Biochemist: The target is a DUF718 domain-containing protein from Pseudomonadota.

Target sequence: MSKYISTVRFLVKDGAGDEFVARHEANFHVAEVAQSFIVKTGERTFAFVAIFDSEQRLIDARPKMIASLDSVRDLLEEISPELGVTDPASGPIVFER

Starting minibinder: QSLDQLFDYAFFGPGDPGGYVLEELKRYLDNVKNLTPEERERFRKEFEELEEEFKRARGEEARRRVLRKLRRLYREIKR

The two are predicted to dock like this:
Amino acid sequence: MSKYISTVRFLVKDGAGDEFVARHEANFHVAEVAQSFIVKTGERTFAFVAIFDSEQRLIDARPKMIASLDSVRDLLEEISPELGVTDPASGPIVFER
Amino acid sequence: QSLDQLFDYAFFGPGDPGGYVLEELKRYLDNVKNLTPEERERFRKEFEELEEEFKRARGEEARRRVLRKLRRLYREIKR
Repeated sequence: MSKYISTVRFLVKDGAGDEFVARHEANFHVAEVAQSFIVKTGERTFAFVAIFDSEQRLIDARPKMIASLDSVRDLLEEISPELGVTDPASGPIVFER
Repeated sequence: QSLDQLFDYAFFGPGDPGGYVLEELKRYLDNVKNLTPEERERFRKEFEELEEEFKRARGEEARRRVLRKLRRLYREIKR
């Protein structure tokens, strides 16, 4: 396995987008992440993206990733009953230019 | 603290968070109050079927699909 990527989409409460980004910035402390982004995809829709040098780095980072989610949880809306507040996709990076 | 939070956390990639969610959901089902015997047996059978599906699942996408079904079951039990 080479690099690994974690993506998570969120639905943010009406009017809470700036606070969501600000809290993430203040509370995201995950040294295991090689690179990360918050992406605004719509008025209330955002995506978190984190690139790890290996799958093991993500496994090691999981408690800190959970803490980061908890720091913004009250700003999030339920996406659907099945998903709750997160819509994740993760996996190995199989192509990189 | 809640099973919903555990489900949210189980989606953060590899490791064995699915096994932990299975055990916690089983404990919840065994201890939830105000189920008729018929309801408890129905939910237990559904849980056992999903537990077997999770054991057969290969790869993260297949596991996430089963975790979504497990969350739906939890939401039905919780009402």

Every structure and binding outcome here is a prediction, with no measurement behind it.

Can I order the binder mutant Tyr9→Asp/Phe11→Leu without worrying about losing binding?

Structural biologist: Yes, predicted binding holds about steady, and the starting design stays the baseline. In the binder's first helix, Asp9 gives up tyrosine's contacts with target Leu69 and Asp70, but gains a salt bridge to target Arg73 and a backbone hydrogen bond to Arg62, which may compensate. Leu11 only grazes target Pro88, where phenylalanine packs.

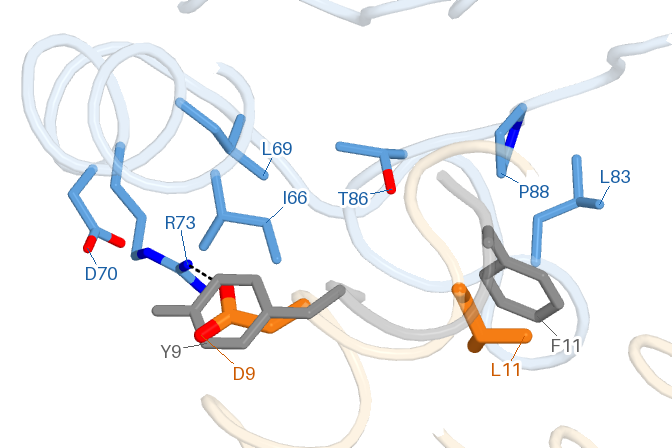
Tyr9→Asp/Phe11→Leu near target Asp70, Arg73 and Pro88, with old side chains gray, new ones orange and target residues blue. Here and below, any dashes link polar atoms that lie close in one sampled model; the discussion ignores those that don't recur across predictions.

Biochemist: Does Phe12→Leu/Gly13→Ala leave affinity intact?

Structural biologist: Predicted affinity actually increases, making this the new baseline. Leu12 keeps only target Ile66 from phenylalanine's broad hydrophobic footprint, while Ala13, in the following loop, rests against target Leu58 and Arg62. Its added methyl may help, but neither substitution is tested alone.

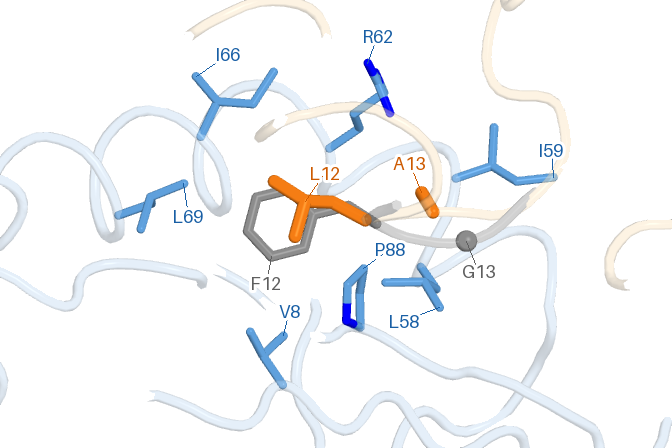
Phe12→Leu/Gly13→Ala near target Leu58, Arg62 and Ile66.

Biochemist: Is Gln5→Ser/Arg75→Lys worth synthesizing for tighter binding?

Structural biologist: No, it is predicted to bind worse. Ser5 hydrogen-bonds to target Asp70 and Arg73, where glutamine only brushes the latter, but Lys75 loses arginine's salt bridge to target Glu78. The binder also shifts, and its Tyr9 lets go of target Asp70. Those losses apparently outweigh the gains.

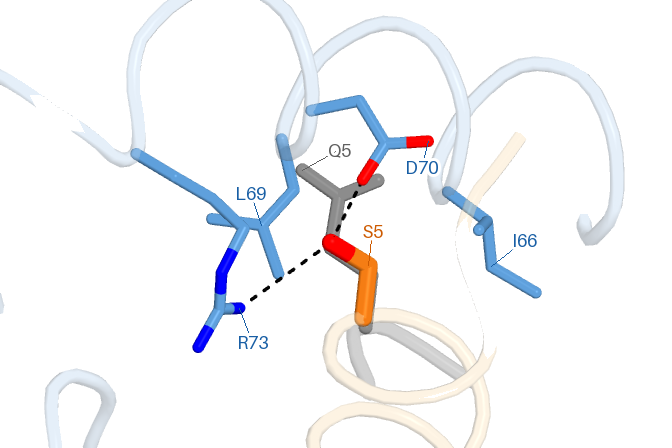
Gln5→Ser near target Asp70 and Arg73, with the old binder laid onto the new pose.

Biochemist: How does Asp8→Ser/Ala13→Glu stack up against the baseline?

Structural biologist: Far behind in the predictions, with no reliable placement on the target. Serine cannot reproduce Asp8's salt bridge to target Arg73, and glutamate adds bulk and charge where alanine meets target Leu58 and Arg62. Either could be responsible.

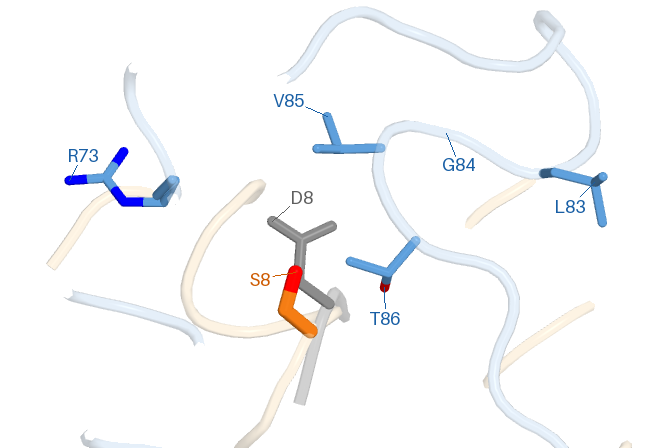
Asp8→Ser near target Arg73, Val85 and Thr86.

Biochemist: What is your verdict on Phe11→Gln/Glu51→Lys: help, hindrance or neither?

Structural biologist: A predicted help, and both substitutions join the baseline. Phe11 hardly reaches the target, whereas Gln11 hydrogen-bonds to the backbone of target Leu83 and Thr86 and to the Thr86 side chain, and lies against Pro88. An amide seems well suited to that loop's available polar groups. Binder Leu12 also gains packing with target Val8 and Leu69. Position 51, in the binder's third helix, makes no lasting contact either way, though an indirect contribution is possible.

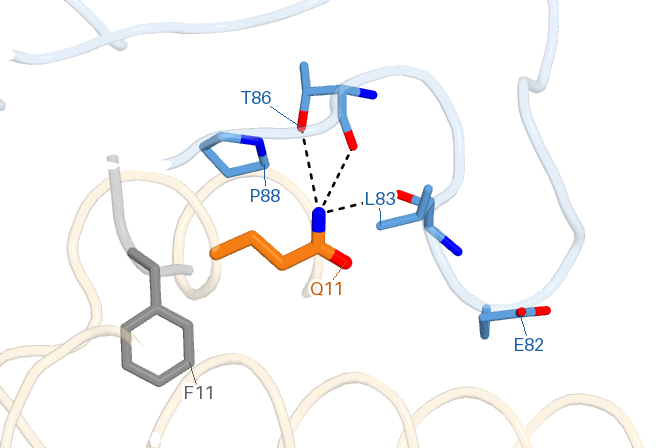
Phe11→Gln near target Leu83, Thr86 and Pro88.

Biochemist: If Glu61→Asn/Arg72→Gln were made, would it lose grip?

Structural biologist: Yes, its modelled grip loosens greatly. In the binder's fourth helix, Asn61 keeps the hydrogen bond to target Ser90's backbone but loses packing with Ala89, while Gln72 sits more firmly against target Glu82. Binder Leu12 loses its backbone hydrogen bond to target Arg62. These modest changes hardly explain so large a drop.

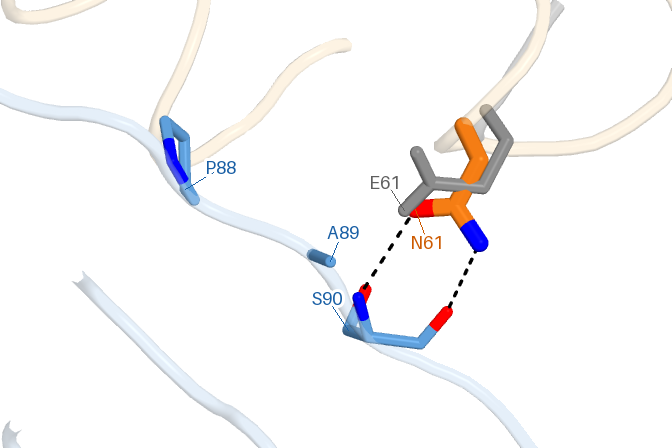
Glu61→Asn near target Ala89 and Ser90.

Biochemist: Can I order Tyr9→Asp/Arg71→Asn without risking binding?

Structural biologist: No, predicted binding drops sharply, and no convincing complex forms. In the baseline, Tyr9 engages target Ile66 and Asp70, while Arg71 lies along target Glu82 and Leu83, hydrogen-bonding to the latter's backbone. Since the first mutant tolerates Asp9, suspicion falls on the short Asn71, although the background differs.

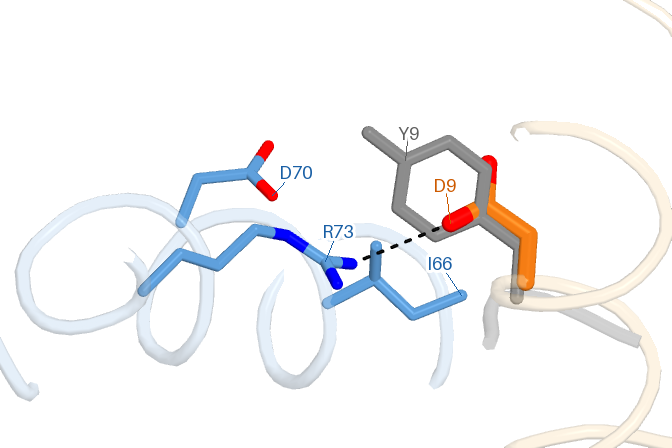
Tyr9→Asp near target Ile66, Asp70 and Arg73.

Biochemist: Does Gln11→His/Arg68→Met preserve affinity?

Structural biologist: No, computed affinity falls steeply. His11 still touches target Pro88 but loses glutamine's hydrogen bonds, and neighboring Leu12 loses target Val8, Arg62 and Pro88. Met68 retains arginine's packing with target Glu82 and Leu83. That points toward position 11, without excluding the lost charge at 68.

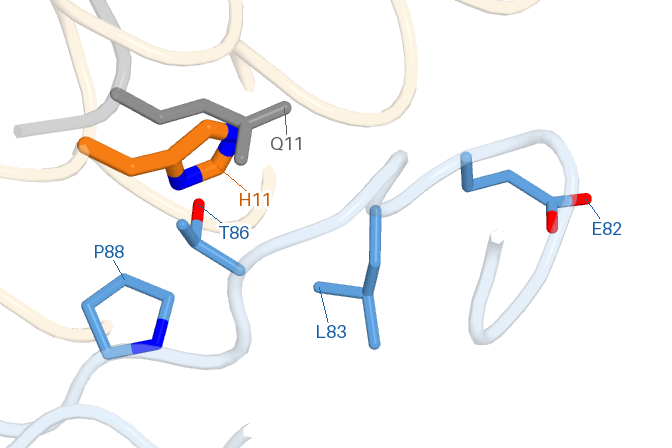
Gln11→His near target Leu83, Thr86 and Pro88.

Biochemist: Is Glu61→Thr/Arg71→Val worth making if I want tighter binding?

Structural biologist: No, expect much weaker binding, with no dependable docking. Both replacements are short and beta-branched, so they may strain the fourth helix or fail to reach the target backbone at Ser90 and Leu83, where Glu61 and Arg71 hydrogen-bond.

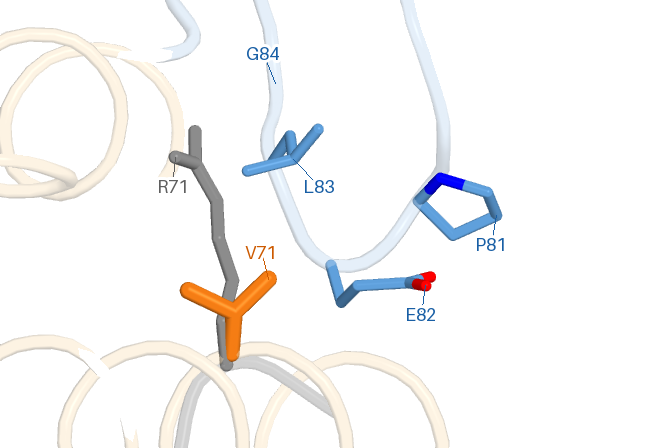
Arg71→Val near target Glu82 and Leu83, laid onto the baseline pose.

Biochemist: How does Glu60→Leu/Arg71→His compare with the baseline?

Structural biologist: It is predicted to trail badly, and its position is uncertain. Leucine cannot supply Glu60's salt bridge to target Arg62 or its hydrogen bond to Ser90. Histidine probably lacks Arg71's reach toward target Leu83.

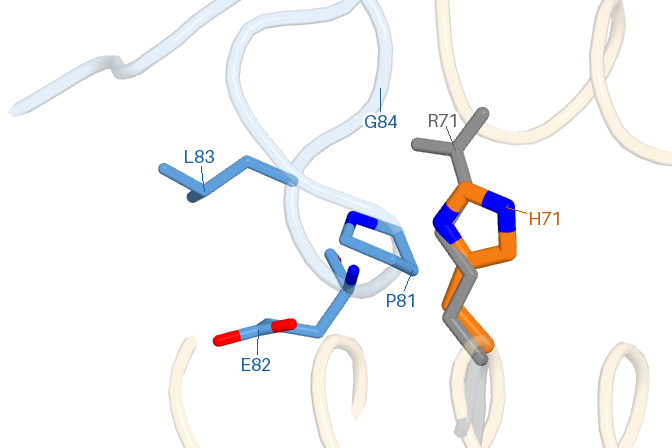
Arg71→His near target Glu82 and Leu83, laid onto the baseline pose.

Biochemist: Would you call Asp8→Ile/Arg75→Tyr a help, a hindrance or neither?

Structural biologist: A major predicted hindrance, leaving no trustworthy binding mode. Asp8 pairs with target Arg73, and Arg75 with target Glu78. Neutral replacements remove those charge pairings, which plausibly explains the loss.

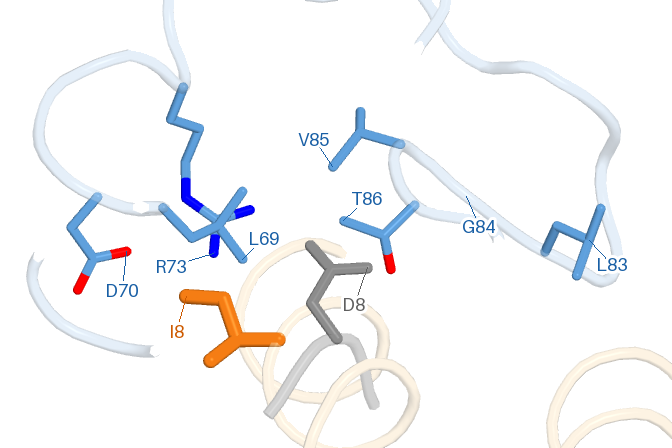
Asp8→Ile near target Arg73, laid onto the baseline pose.

Biochemist: Would Asp8→Ile/Glu61→Asp lose its hold on the target?

Structural biologist: Yes, its predicted hold is far looser, with no settled arrangement. Ile8 again cannot pair with target Arg73. Asp61 keeps glutamate's charge but may be too short for target Ala89 and Ser90.

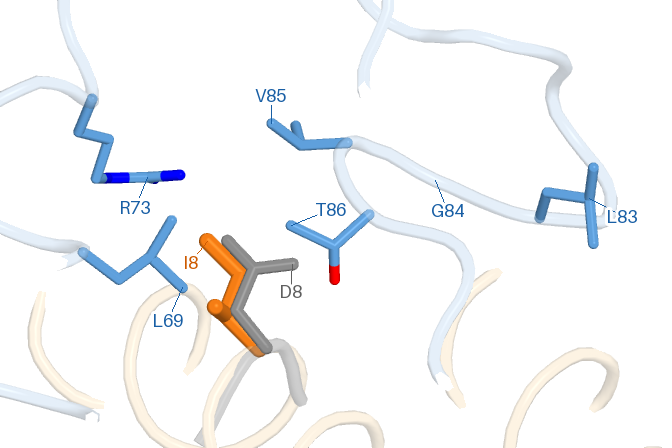
Asp8→Ile near target Leu69, Arg73 and Val85.

Biochemist: Can I safely order Tyr9→Gln/Glu61→Trp?

Structural biologist: No, binding is expected to fall substantially. Gln9 preserves tyrosine's packing with target Ile66 and hydrogen bond to Asp70, but Trp61 abandons target Ala89 and Ser90. Binder Leu12 also loses target Arg62 and Pro88. Position 61 looks the likelier cause, though it is not isolated.

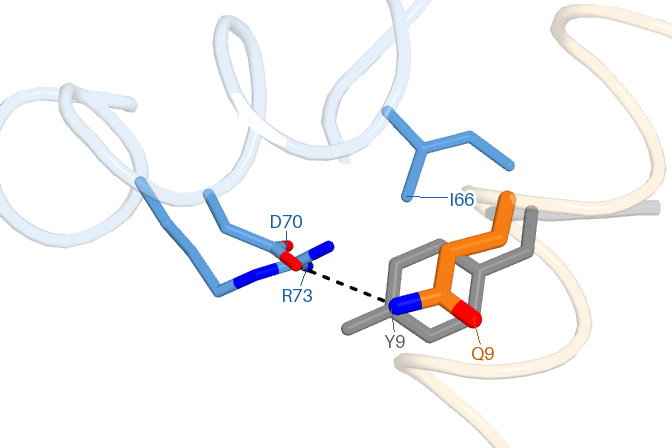
Tyr9→Gln near target Ile66 and Asp70.

Biochemist: Does affinity survive Asp8→Glu/Glu61→Met?

Structural biologist: No, predicted affinity plunges, and the complex is poorly defined. Glu8 keeps the charge facing target Arg73, but its extra length may spoil the geometry. Methionine is a poor substitute for Glu61 as a hydrogen-bond acceptor at target Ser90.

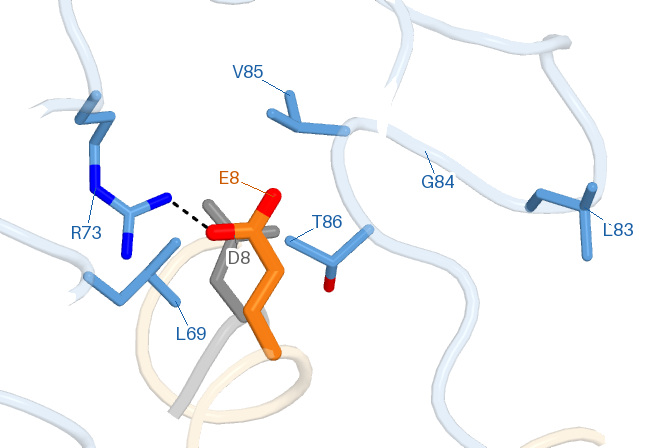
Asp8→Glu near target Arg73 and Thr86.

Biochemist: Is Gln5→Glu/Leu12→Gln worth synthesizing to gain affinity?

Structural biologist: No, it is modelled as binding far worse, without a credible placement. Gln5 only skims target Arg73, whereas Leu12 nestles among target Val8, Ile66, Leu69 and Pro88. Burying a polar amide in that hydrophobic patch is probably the greater cost.

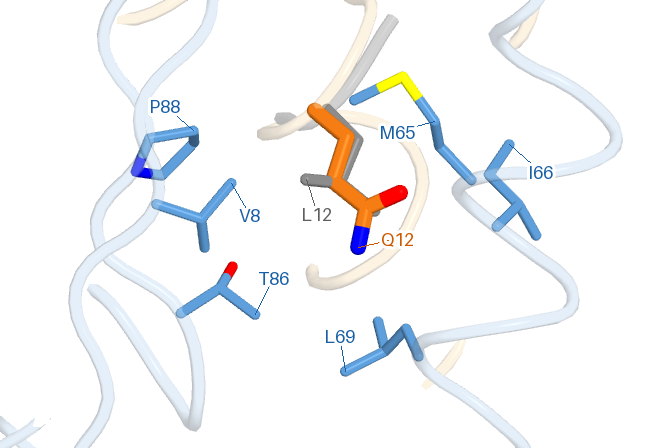
Leu12→Gln near target Val8, Ile66 and Leu69, laid onto the baseline pose.

Biochemist: Where does Asp8→Leu/Glu60→Asp stand against the baseline?

Structural biologist: Far behind on predicted binding, with no clear docking. Leucine forfeits Asp8's salt bridge to target Arg73, while Asp60 shortens the acid that pairs with target Arg62. This mutant cannot separate their effects.

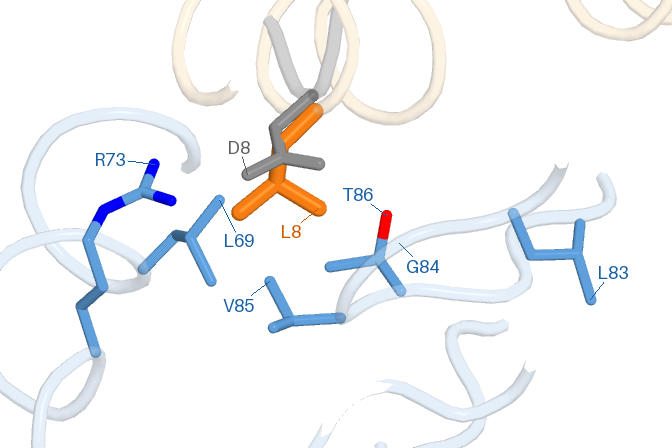
Asp8→Leu near target Arg73, laid onto the baseline pose.

Biochemist: And your verdict on Asp8→Glu/Glu61→Arg?

Structural biologist: A severe hindrance in the predictions, which give no firm bound structure. Glu8 lengthens the partner of target Arg73, and Arg61 puts a positive hydrogen-bond donor where glutamate engages target Ser90's backbone. Both could disturb the fit.

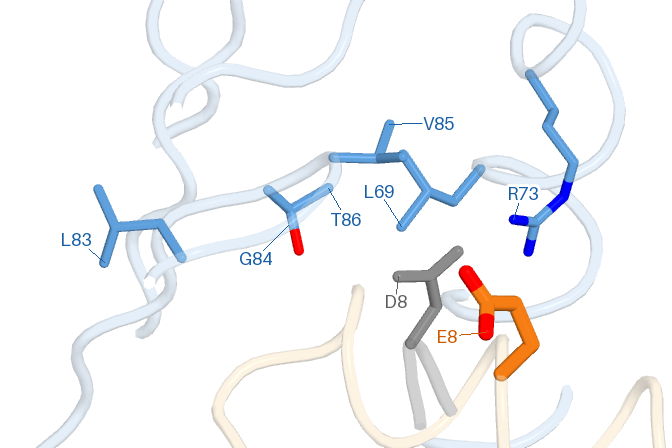
Asp8→Glu near target Arg73 and Val85.

Biochemist: If Pro17→Tyr/Glu60→Asp were made, would it lose grip?

Structural biologist: No, its predicted grip tightens, and it becomes the baseline. In the binder's second helix, Tyr17 reaches target Ile66, where proline has no stable contact, perhaps extending the hydrophobic interface. Asp60 keeps the salt bridge to target Arg62 and loses the hydrogen bond to Ser90, but no longer sits close to the like charge of target Glu55. Either substitution could supply the gain. Asp60's presence here also suggests that Leu8 is the main problem in Asp8→Leu/Glu60→Asp.

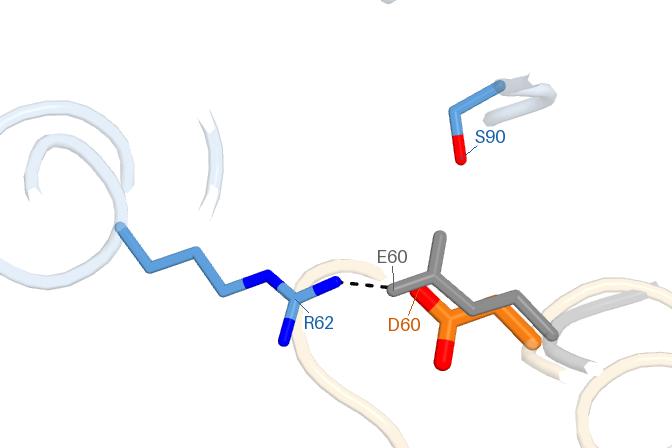
Glu60→Asp near target Arg62 and Ser90.

Biochemist: Can I order Gln11→Phe/Glu61→His without sacrificing binding?

Structural biologist: No, predicted binding drops. Phe11 leans on target Leu83 and Pro88 but cannot make glutamine's hydrogen bonds, and His61 loses target Ala89 and Ser90. The added packing apparently does not cover those losses.

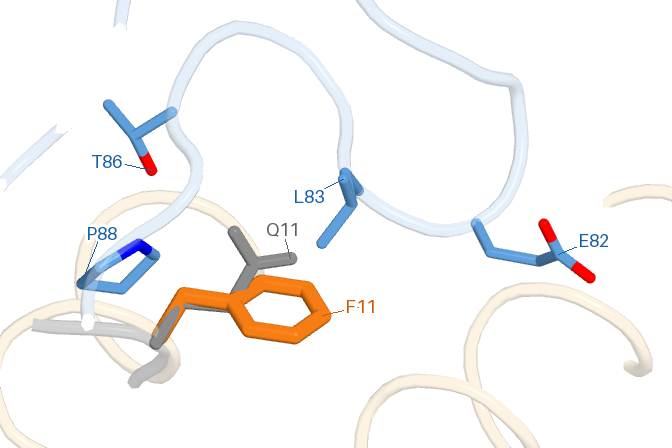
Gln11→Phe near target Leu83, Thr86 and Pro88.

Biochemist: Which design comes out best overall?

Structural biologist: The one carrying Phe11→Gln/Phe12→Leu/Gly13→Ala/Pro17→Tyr/Glu51→Lys/Glu60→Asp, which is predicted to bind far better than the start, with a confidently modelled interface.

Final sequence: QSLDQLFDYAQLAPGDYGGYVLEELKRYLDNVKNLTPEERERFRKEFEELKEEFKRARGDEARRRVLRKLRRLYREIKR

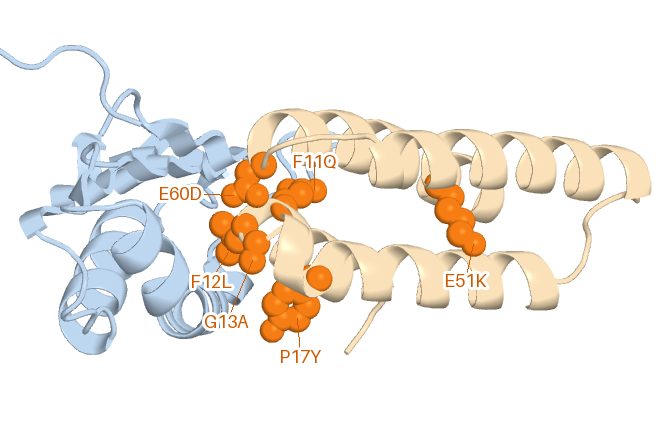
The final complex, with the target pale blue, the binder pale orange and side chains that differ from the start as orange spheres.

Biochemist: So what does this target want from a binder?

Structural biologist: The predictions favor a hydrophobic center surrounded by well-placed polar groups, mostly from the binder's first and fourth helices. Because the substitutions come in pairs, individual preferences remain inferences. Binder Leu12 covers target Val8, Ile66, Leu69 and Pro88, with a small Ala13 beside it. Binder Tyr9 and Tyr17 add packing against target Ile66, and Gln11 offers an amide to target Leu83 and Thr86.

Around that center, the favored designs pair binder Asp8 with target Arg73, an acid at 60 with target Arg62, and Arg75 with target Glu78. Long polar side chains complete the interface: binder Glu61 and Arg64 reach target Ser90, and Arg71 reaches the backbone of target Leu83.

The predictions argue against a polar residue at binder position 12, a ring in place of Gln11, or giving up Arg75. Every mutant replacing Asp8, Glu61 or Arg71 fares worse, even those swapping one acid for another, so preserve side-chain length as well as charge.